Client: The target is a reductase C-terminal domain-containing protein from Actinomycetes: MKPPYFWSDQYGSRIQFAGSTHPDDEISIEEGSCEERSFLATYRRGGHVTGVLGVDQPRLFARWRRQLAAVPTPV

The starting antibody Fv, numbered sequentially along each chain, is: VH: EVQLQESGPSLVKPSQTLSLTCSVTGDSIDIIIWSWIRKFPGNKLEYMGYIFRGVVLDYHPSLKSRISITRDTSKNQYYLQLNSVTTEDTATYYCASLEKGVWGAGTTVTVSS VL: DIVLTQSPATLSVTPGDSVSLSCRASQSVSNKLHWYQQKSHESPRLLIKYASTLVSGIPSRFSGSGSGTDFTLSINSVETEDFGMYFCQQSDSYPVTFGGGTKLEIK

The two are predicted to dock like this:
Amino acid sequence: MKPPYFWSDQYGSRIQFAGSTHPDDEISIEEGSCEERSFLATYRRGGHVTGVLGVDQPRLFARWRRQLAAVPTPV
Amino acid sequence: EVQLQESGPSLVKPSQTLSLTCSVTGDSIDIIIWSWIRKFPGNKLEYMGYIFRGVVLDYHPSLKSRISITRDTSKNQYYLQLNSVTTEDTATYYCASLEKGVWGAGTTVTVSS
Amino acid sequence: DIVLTQSPATLSVTPGDSVSLSCRASQSVSNKLHWYQQKSHESPRLLIKYASTLVSGIPSRFSGSGSGTDFTLSINSVETEDFGMYFCQQSDSYPVTFGGGTKLEIK
Repeated sequence: MKPPYFWSDQYGSRIQFAGSTHPDDEISIEEGSCEERSFLATYRRGGHVTGVLGVDQPRLFARWRRQLAAVPTPV
Repeated sequence: EVQLQESGPSLVKPSQTLSLTCSVTGDSIDIIIWSWIRKFPGNKLEYMGYIFRGVVLDYHPSLKSRISITRDTSKNQYYLQLNSVTTEDTATYYCASLEKGVWGAGTTVTVSS
Repeated sequence: DIVLTQSPATLSVTPGDSVSLSCRASQSVSNKLHWYQQKSHESPRLLIKYASTLVSGIPSRFSGSGSGTDFTLSINSVETEDFGMYFCQQSDSYPVTFGGGTKLEIK
């Protein structure tokens, strides 16, 4: 199954999110900055990326979204 | 259905910090983007900033040096702090979500000696 | 910043009249223009999104039109519950901005 996906353009930026979050997640800016109004953030739990947030970073967001682990379909 | 309610002081002295709470009912605050918006005397509206899942996505350029938006998922609340207020910060403050098209009723804050 | 200029500032009408409210943007916002109603002591209420899409639950007497820089909110046969303030808001460009409003009041 693909991770859940959220999208918005109602704030003057392209905002994209995939995956899940938890209050205990470690949030990191992997590229860009809030000052530039263009960045990619990751949400990690137990050393694993479980969510990705992109602001005006559609190509990098797509790359990270593809890297999110999906639960294998049962055989 | 999502409902929003602002709360906080109605009077703040110049140079102090304005602190407001938005309480959300009817859904989790981590599913969409939440924002603060204010309306000045004379009906001018200003977008202040917005947060999504614990990450502030941006602040209005004129406010970046003195604004903070945070959230507490366990209380289903998000917060505004505005430092070093002046009389020009007198306004009605709203919490809102553009995706849901919902706003709180607003809380009027006067900055005065 | 994109300036949204609303006109007229005040519009006095009798229930049953049909009206049009104008919002003009200082540069193109394509179709990313939204309309809100705010009655006294109430929360703003989204009426129209993306210039012309009526929000679920909003009466069909409300409609929106326009693109680029010129937008219109129309109310066919104004009802007494429609009196209040109307704002446009653009979401095309940072920062998000609002118009100054049009007050719709009873004549």

Consultant: All structures and binding outcomes here are computed predictions, with no experiments behind them.

Client: How does the first trial, heavy-chain Ile32→Gly, change binding?

Consultant: It is predicted to erode binding. This CDR-H1 isoleucine packs against target Phe6, and glycine has no side chain to do so. New contacts elsewhere apparently fail to compensate.

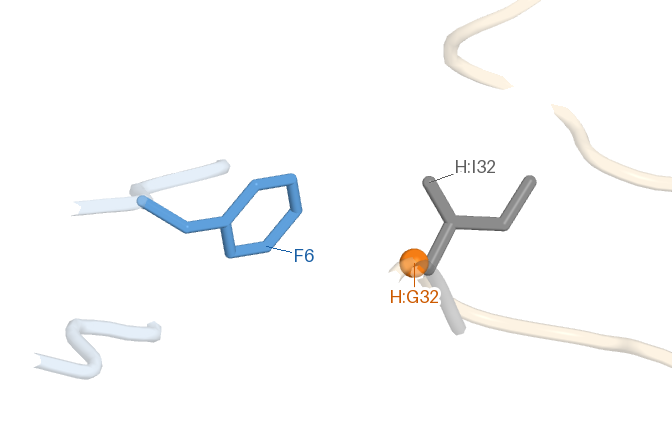
Heavy-chain Ile32→Gly beside target Phe6, with the old side chain gray, the new orange and target residues blue. The close-ups each come from a single predicted structure, whose polar contacts are dashed; the text counts only contacts that most of the models share.

Client: Does heavy-chain Arg53→Lys with Asp58→Gly bind more tightly than the current lead?

Consultant: Yes, in the prediction, and both CDR-H2 mutations carry forward. Lysine keeps arginine's packing against target Phe17, Thr21 and Tyr43, but drops the hydrogen bond to Thr21. Gly58 gives up contact with target Arg37. These losses don't explain the gain, and neither mutation can take sole credit.

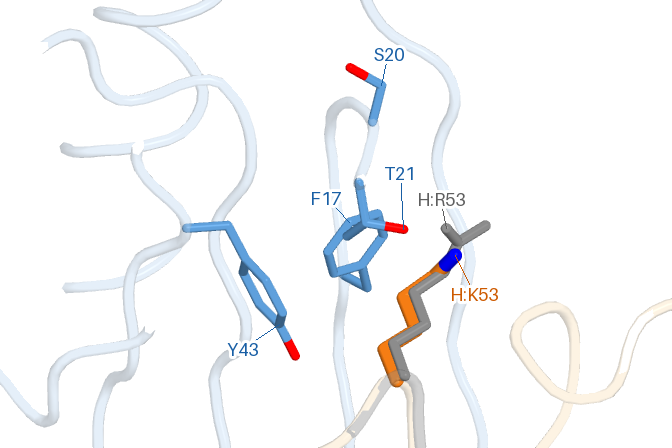
Heavy-chain Arg53→Lys near target Phe17, Thr21 and Tyr43.

Client: Is heavy-chain Glu99→Asp a poorer binder?

Consultant: No, it is modelled as about equivalent, so the current lead stays. The shorter CDR-H3 acid still hydrogen-bonds to target Ser8 and Tyr11, suggesting either length can serve.

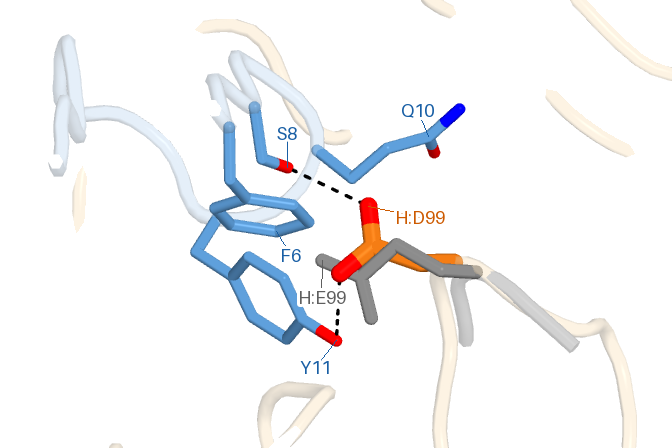
Heavy-chain Glu99→Asp near target Ser8, Gln10 and Tyr11.

Client: How would you describe the impact of light-chain Tyr94→Leu?

Consultant: Negative, by the prediction. This CDR-L3 tyrosine rests against target Arg37. Leucine keeps that contact and adds target Tyr11 and Gly12, but heavy-chain Tyr47 loses its packing on Tyr11. An aromatic ring may suit arginine's flat, charged end better.

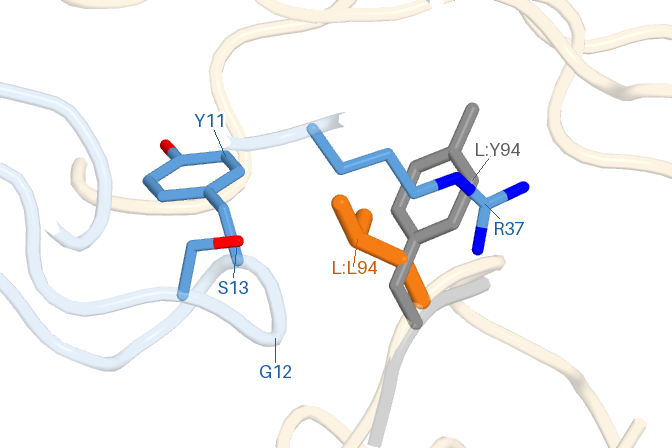
Light-chain Tyr94→Leu near target Tyr11, Gly12 and Arg37.

Client: Is the binder improved by combining heavy-chain Glu99→Asp and light-chain Tyr94→Leu?

Consultant: It appears not; predicted binding worsens. Leu94 makes the same contacts as before, while Asp99 now lacks side-chain hydrogen bonds to target Ser8 and Tyr11. Given the separate trials, leucine is the likelier cause.

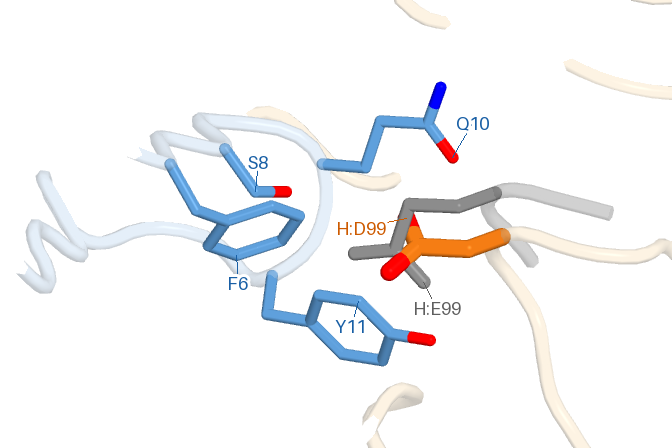
Heavy-chain Glu99→Asp in the double variant, near target Ser8 and Tyr11.

Client: What does heavy-chain Glu99→Trp do?

Consultant: It sharply erodes predicted binding. Tryptophan reaches target Phe6 but forfeits the hydrogen bonds to Ser8 and Tyr11. A bulky ring seems ill suited to a polar spot that accepts either acid.

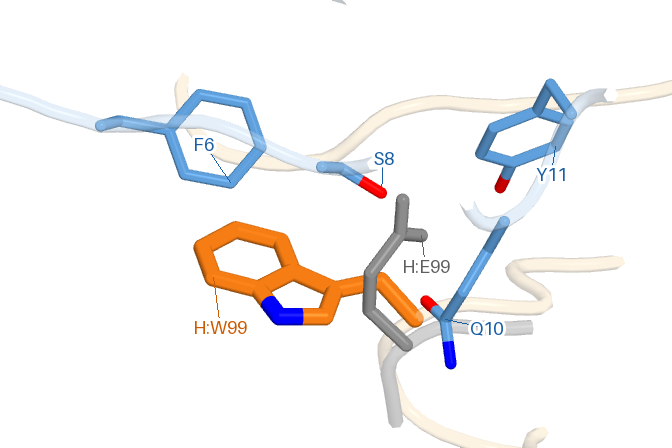
Heavy-chain Glu99→Trp near target Phe6, Ser8 and Tyr11.

Client: Does heavy-chain Ile31→Asn bind more tightly?

Consultant: Yes, it is predicted to, and it becomes the current lead. Neither residue makes lasting target contact from this CDR-H1 position, so the effect is probably indirect. Heavy-chain Glu99 gains packing on target Phe6 and bonds to Tyr11 through its backbone instead of its side chain.

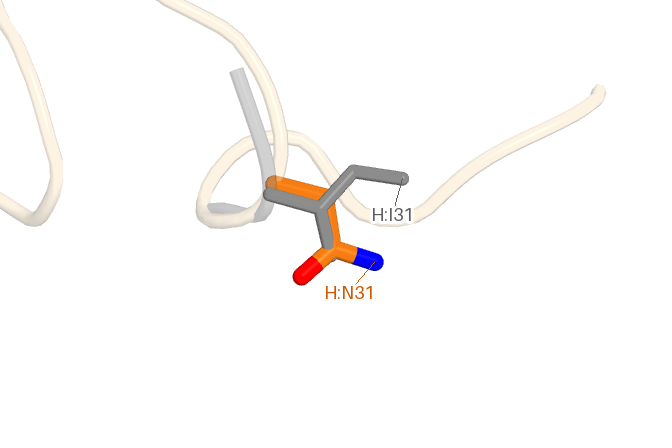
Heavy-chain Ile31→Asn, with no target residue close enough to draw.

Client: Is the heavy-chain double reversion, Lys53→Arg with Gly58→Asp, a poorer binder?

Consultant: Yes, poorer as modelled. Arg53 regains its hydrogen bond to target Thr21, and Asp58 forms a salt bridge with target Arg37, although heavy-chain Glu99 leaves target Phe6. Polar pairs must repay the cost of shedding water, and these may not.

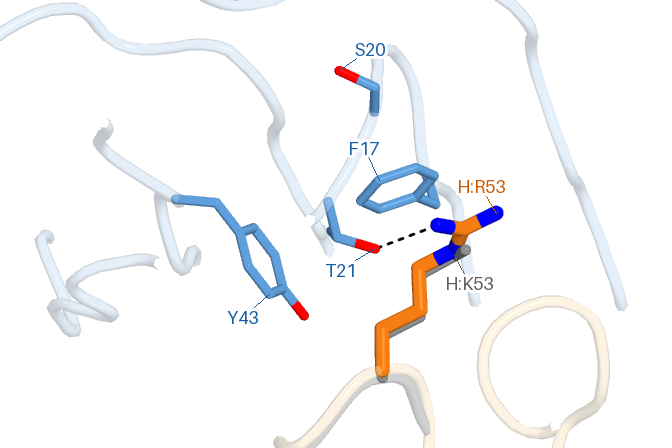
Heavy-chain Lys53→Arg near target Phe17, Thr21 and Tyr43.

Client: What is the impact of light-chain Tyr94→Trp?

Consultant: Positive, the prediction says, and it joins the current lead. Tryptophan keeps the packing on target Arg37 and adds both packing and a backbone-to-backbone hydrogen bond with target Tyr11. Its broader ring plausibly spans the two. Heavy-chain Tyr47 also gains a hydrogen bond to Tyr11, while heavy-chain Ile33 shifts from target Phe6, Tyr11 and Ile15 to Gln10.

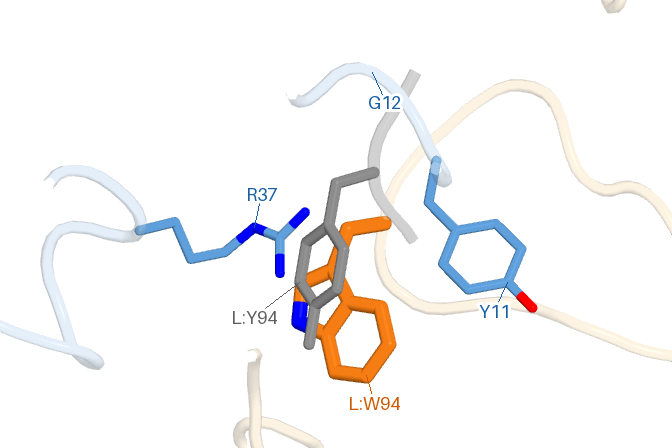
Light-chain Tyr94→Trp near target Tyr11, Gly12 and Arg37.

Client: Is the binder improved by heavy-chain Phe52→Lys?

Consultant: It appears not; predicted binding is far worse. This CDR-H2 phenylalanine sits against target Phe6, Ile15 and Leu53, a hydrophobic patch where burying a charge should be costly. The variant cannot be placed reliably, so its contacts are unknown.

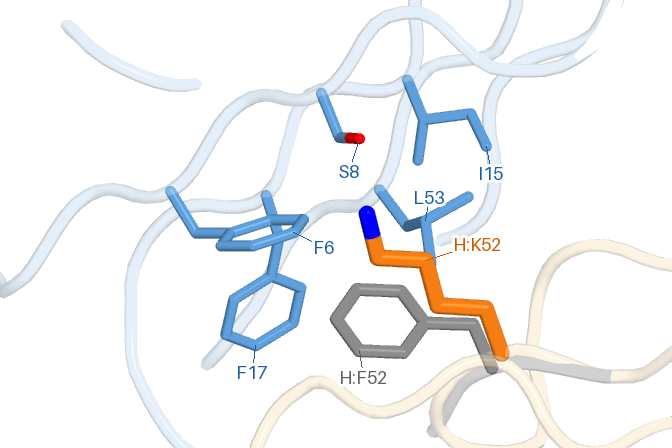
Heavy-chain Phe52→Lys laid onto the earlier design's pose, near target Phe6, Ile15 and Leu53.

Client: How does heavy-chain Lys53→Arg alone change binding?

Consultant: It is predicted to weaken it. Arginine keeps lysine's contacts and adds the hydrogen bond to target Thr21, but heavy-chain Phe52 loses target Ile15 and light-chain Asp92 loses its backbone bond to target Gly12. This isolates a preference for lysine, perhaps because its slimmer tip disturbs the fit less.

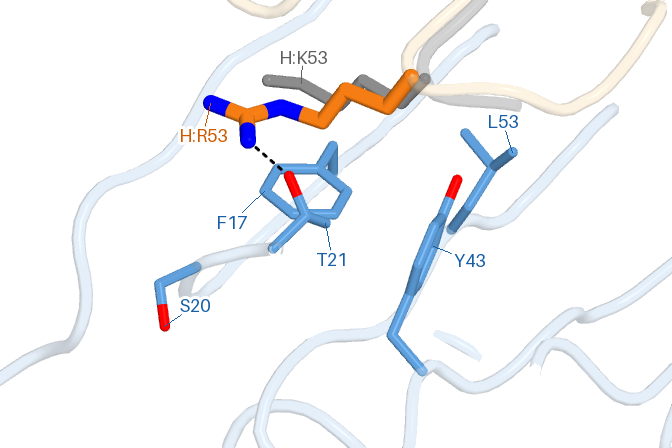
Heavy-chain Lys53→Arg near target Phe17, Thr21, Tyr43 and Leu53.

Client: Does light-chain Trp94→Pro bind more tightly?

Consultant: No, computed binding is weaker. Proline contacts target Gly12 and Arg37 but loses both interactions with Tyr11. It has neither a broad aromatic face nor a backbone NH to donate.

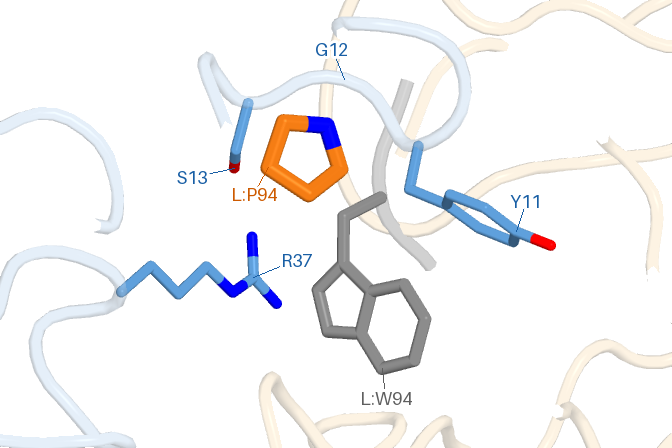
Light-chain Trp94→Pro near target Tyr11, Gly12 and Arg37.

Client: Is heavy-chain Gly58→Pro a poorer binder?

Consultant: Yes, far poorer in the prediction. Glycine only grazes target Cys34 and Arg37, and proline holds no contact, so little is lost directly. Proline's rigid backbone may distort CDR-H2; elsewhere, heavy-chain Asp30 and Tyr47 lose their hydrogen bonds to target Thr21 and Tyr11, respectively.

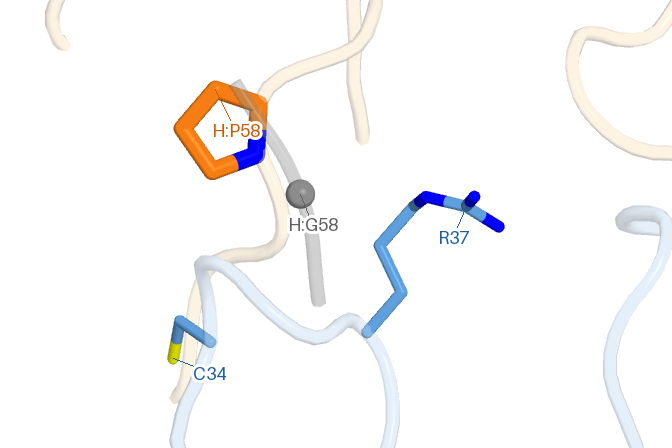
Heavy-chain Gly58→Pro near target Cys34 and Arg37.

Client: How would you describe the impact of heavy-chain Leu57→Gly?

Consultant: Negative, as modelled. This CDR-H2 leucine packs on target Ile15, and its backbone hydrogen-bonds to target Arg37. Glycine loses both, merely brushing Arg37 and Phe39, and probably leaves hydrophobic surface uncovered.

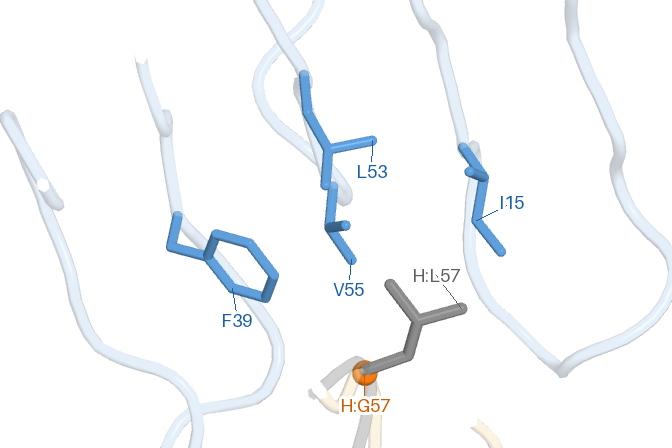
Heavy-chain Leu57→Gly near target Ile15, Phe39 and Leu53.

Client: Do heavy-chain Phe52→Pro and Leu57→Ile together improve the binder?

Consultant: It appears not; predicted binding drops steeply, with no dependable binding arrangement. Both original residues cover target Ile15. Losing the phenylalanine ring is the likelier problem, but neither mutation is tested alone.

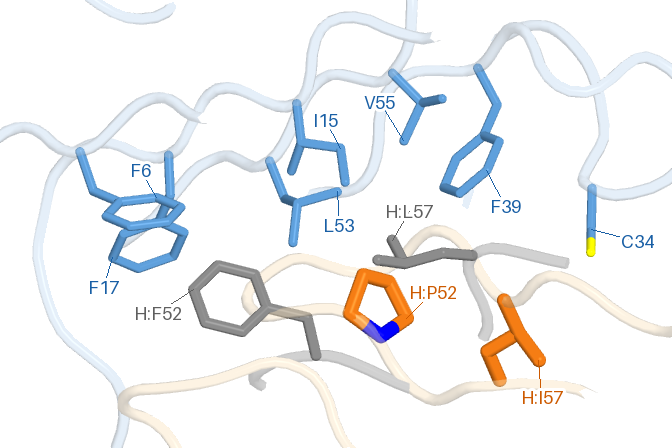
Heavy-chain Phe52→Pro and Leu57→Ile laid onto the earlier design's pose, near target Phe6, Ile15 and Phe17.

Client: What do heavy-chain Lys53→Leu and light-chain Asp92→Leu do together?

Consultant: They greatly erode predicted binding. Leu53 keeps lysine's contacts with target Phe17, Thr21 and Tyr43, while Leu92, in CDR-L3, loses the backbone bond to target Gly12. Both replace a charge with a hydrophobic group, and their effects cannot be separated.

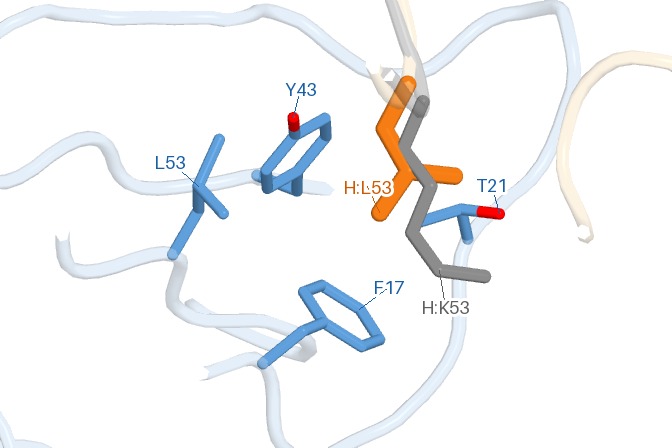
Heavy-chain Lys53→Leu near target Phe17, Thr21 and Tyr43.

Client: Does light-chain Ser91→Asn bind more tightly?

Consultant: No, it is expected to bind more weakly. This CDR-L3 serine packs against target Tyr11, which asparagine only skims. Heavy-chain Tyr47 and light-chain Trp94 also lose their hydrogen bonds to Tyr11, suggesting the larger side chain unsettles that cluster.

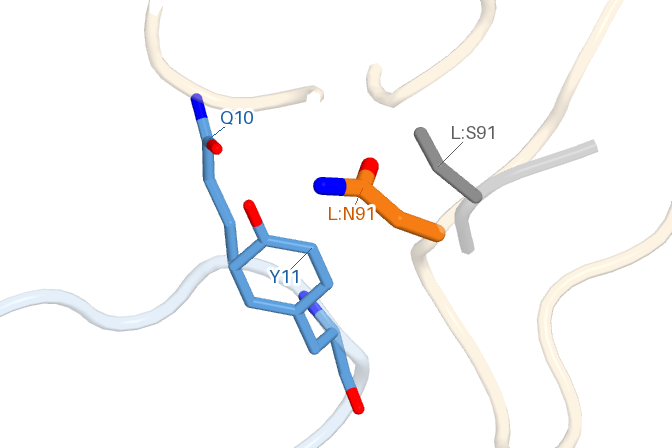
Light-chain Ser91→Asn near target Gln10 and Tyr11.

Client: Is light-chain Trp94→Ser a poorer binder?

Consultant: Yes, by the prediction. Serine hydrogen-bonds to target Arg37 and touches Gly12, but gives up Tyr11. As with leucine and proline, bonding to Arg37 apparently cannot replace an aromatic ring.

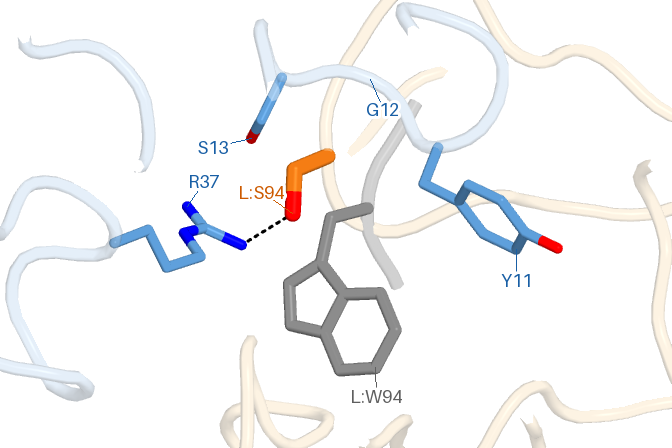
Light-chain Trp94→Ser near target Tyr11, Gly12 and Arg37.

Client: Which design is best overall?

Consultant: The one carrying heavy-chain Ile31→Asn, Arg53→Lys and Asp58→Gly with light-chain Tyr94→Trp. It is predicted to bind far better than the start, with a confidently modelled interface: VH: EVQLQESGPSLVKPSQTLSLTCSVTGDSIDNIIWSWIRKFPGNKLEYMGYIFKGVVLGYHPSLKSRISITRDTSKNQYYLQLNSVTTEDTATYYCASLEKGVWGAGTTVTVSS VL: DIVLTQSPATLSVTPGDSVSLSCRASQSVSNKLHWYQQKSHESPRLLIKYASTLVSGIPSRFSGSGSGTDFTLSINSVETEDFGMYFCQQSDSWPVTFGGGTKLEIK

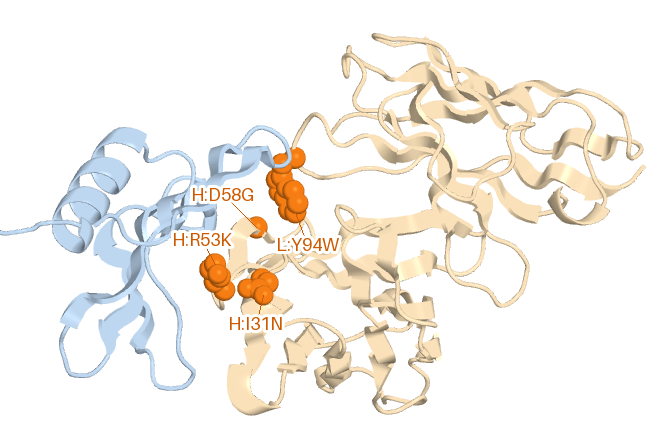
The final complex, target pale blue and binder pale orange, with side chains that differ from the start as orange spheres.

Client: What does this target want from a binder?

Consultant: The predictions favor hydrophobic cover for target Phe6, Ile15 and Leu53, supplied by heavy-chain Phe52 and Leu57. Around target Tyr11 and Arg37, they favor a large aromatic at light-chain 94, tryptophan best among those tried, with a small serine at light-chain 91 and support from heavy-chain Tyr47 and Tyr50. Against target Phe17, Thr21 and Tyr43, they prefer lysine to arginine at heavy-chain 53. Elsewhere in the heavy chain, they support keeping Asn31, Ile32, Gly58 and an acid at 99.

They disfavor charge at heavy-chain 52, proline at 58, tryptophan at 99, and trimming 32 or 57 to glycine. Extra hydrogen bonds or salt bridges are no guarantee of better predicted binding, especially when nearby packing is lost.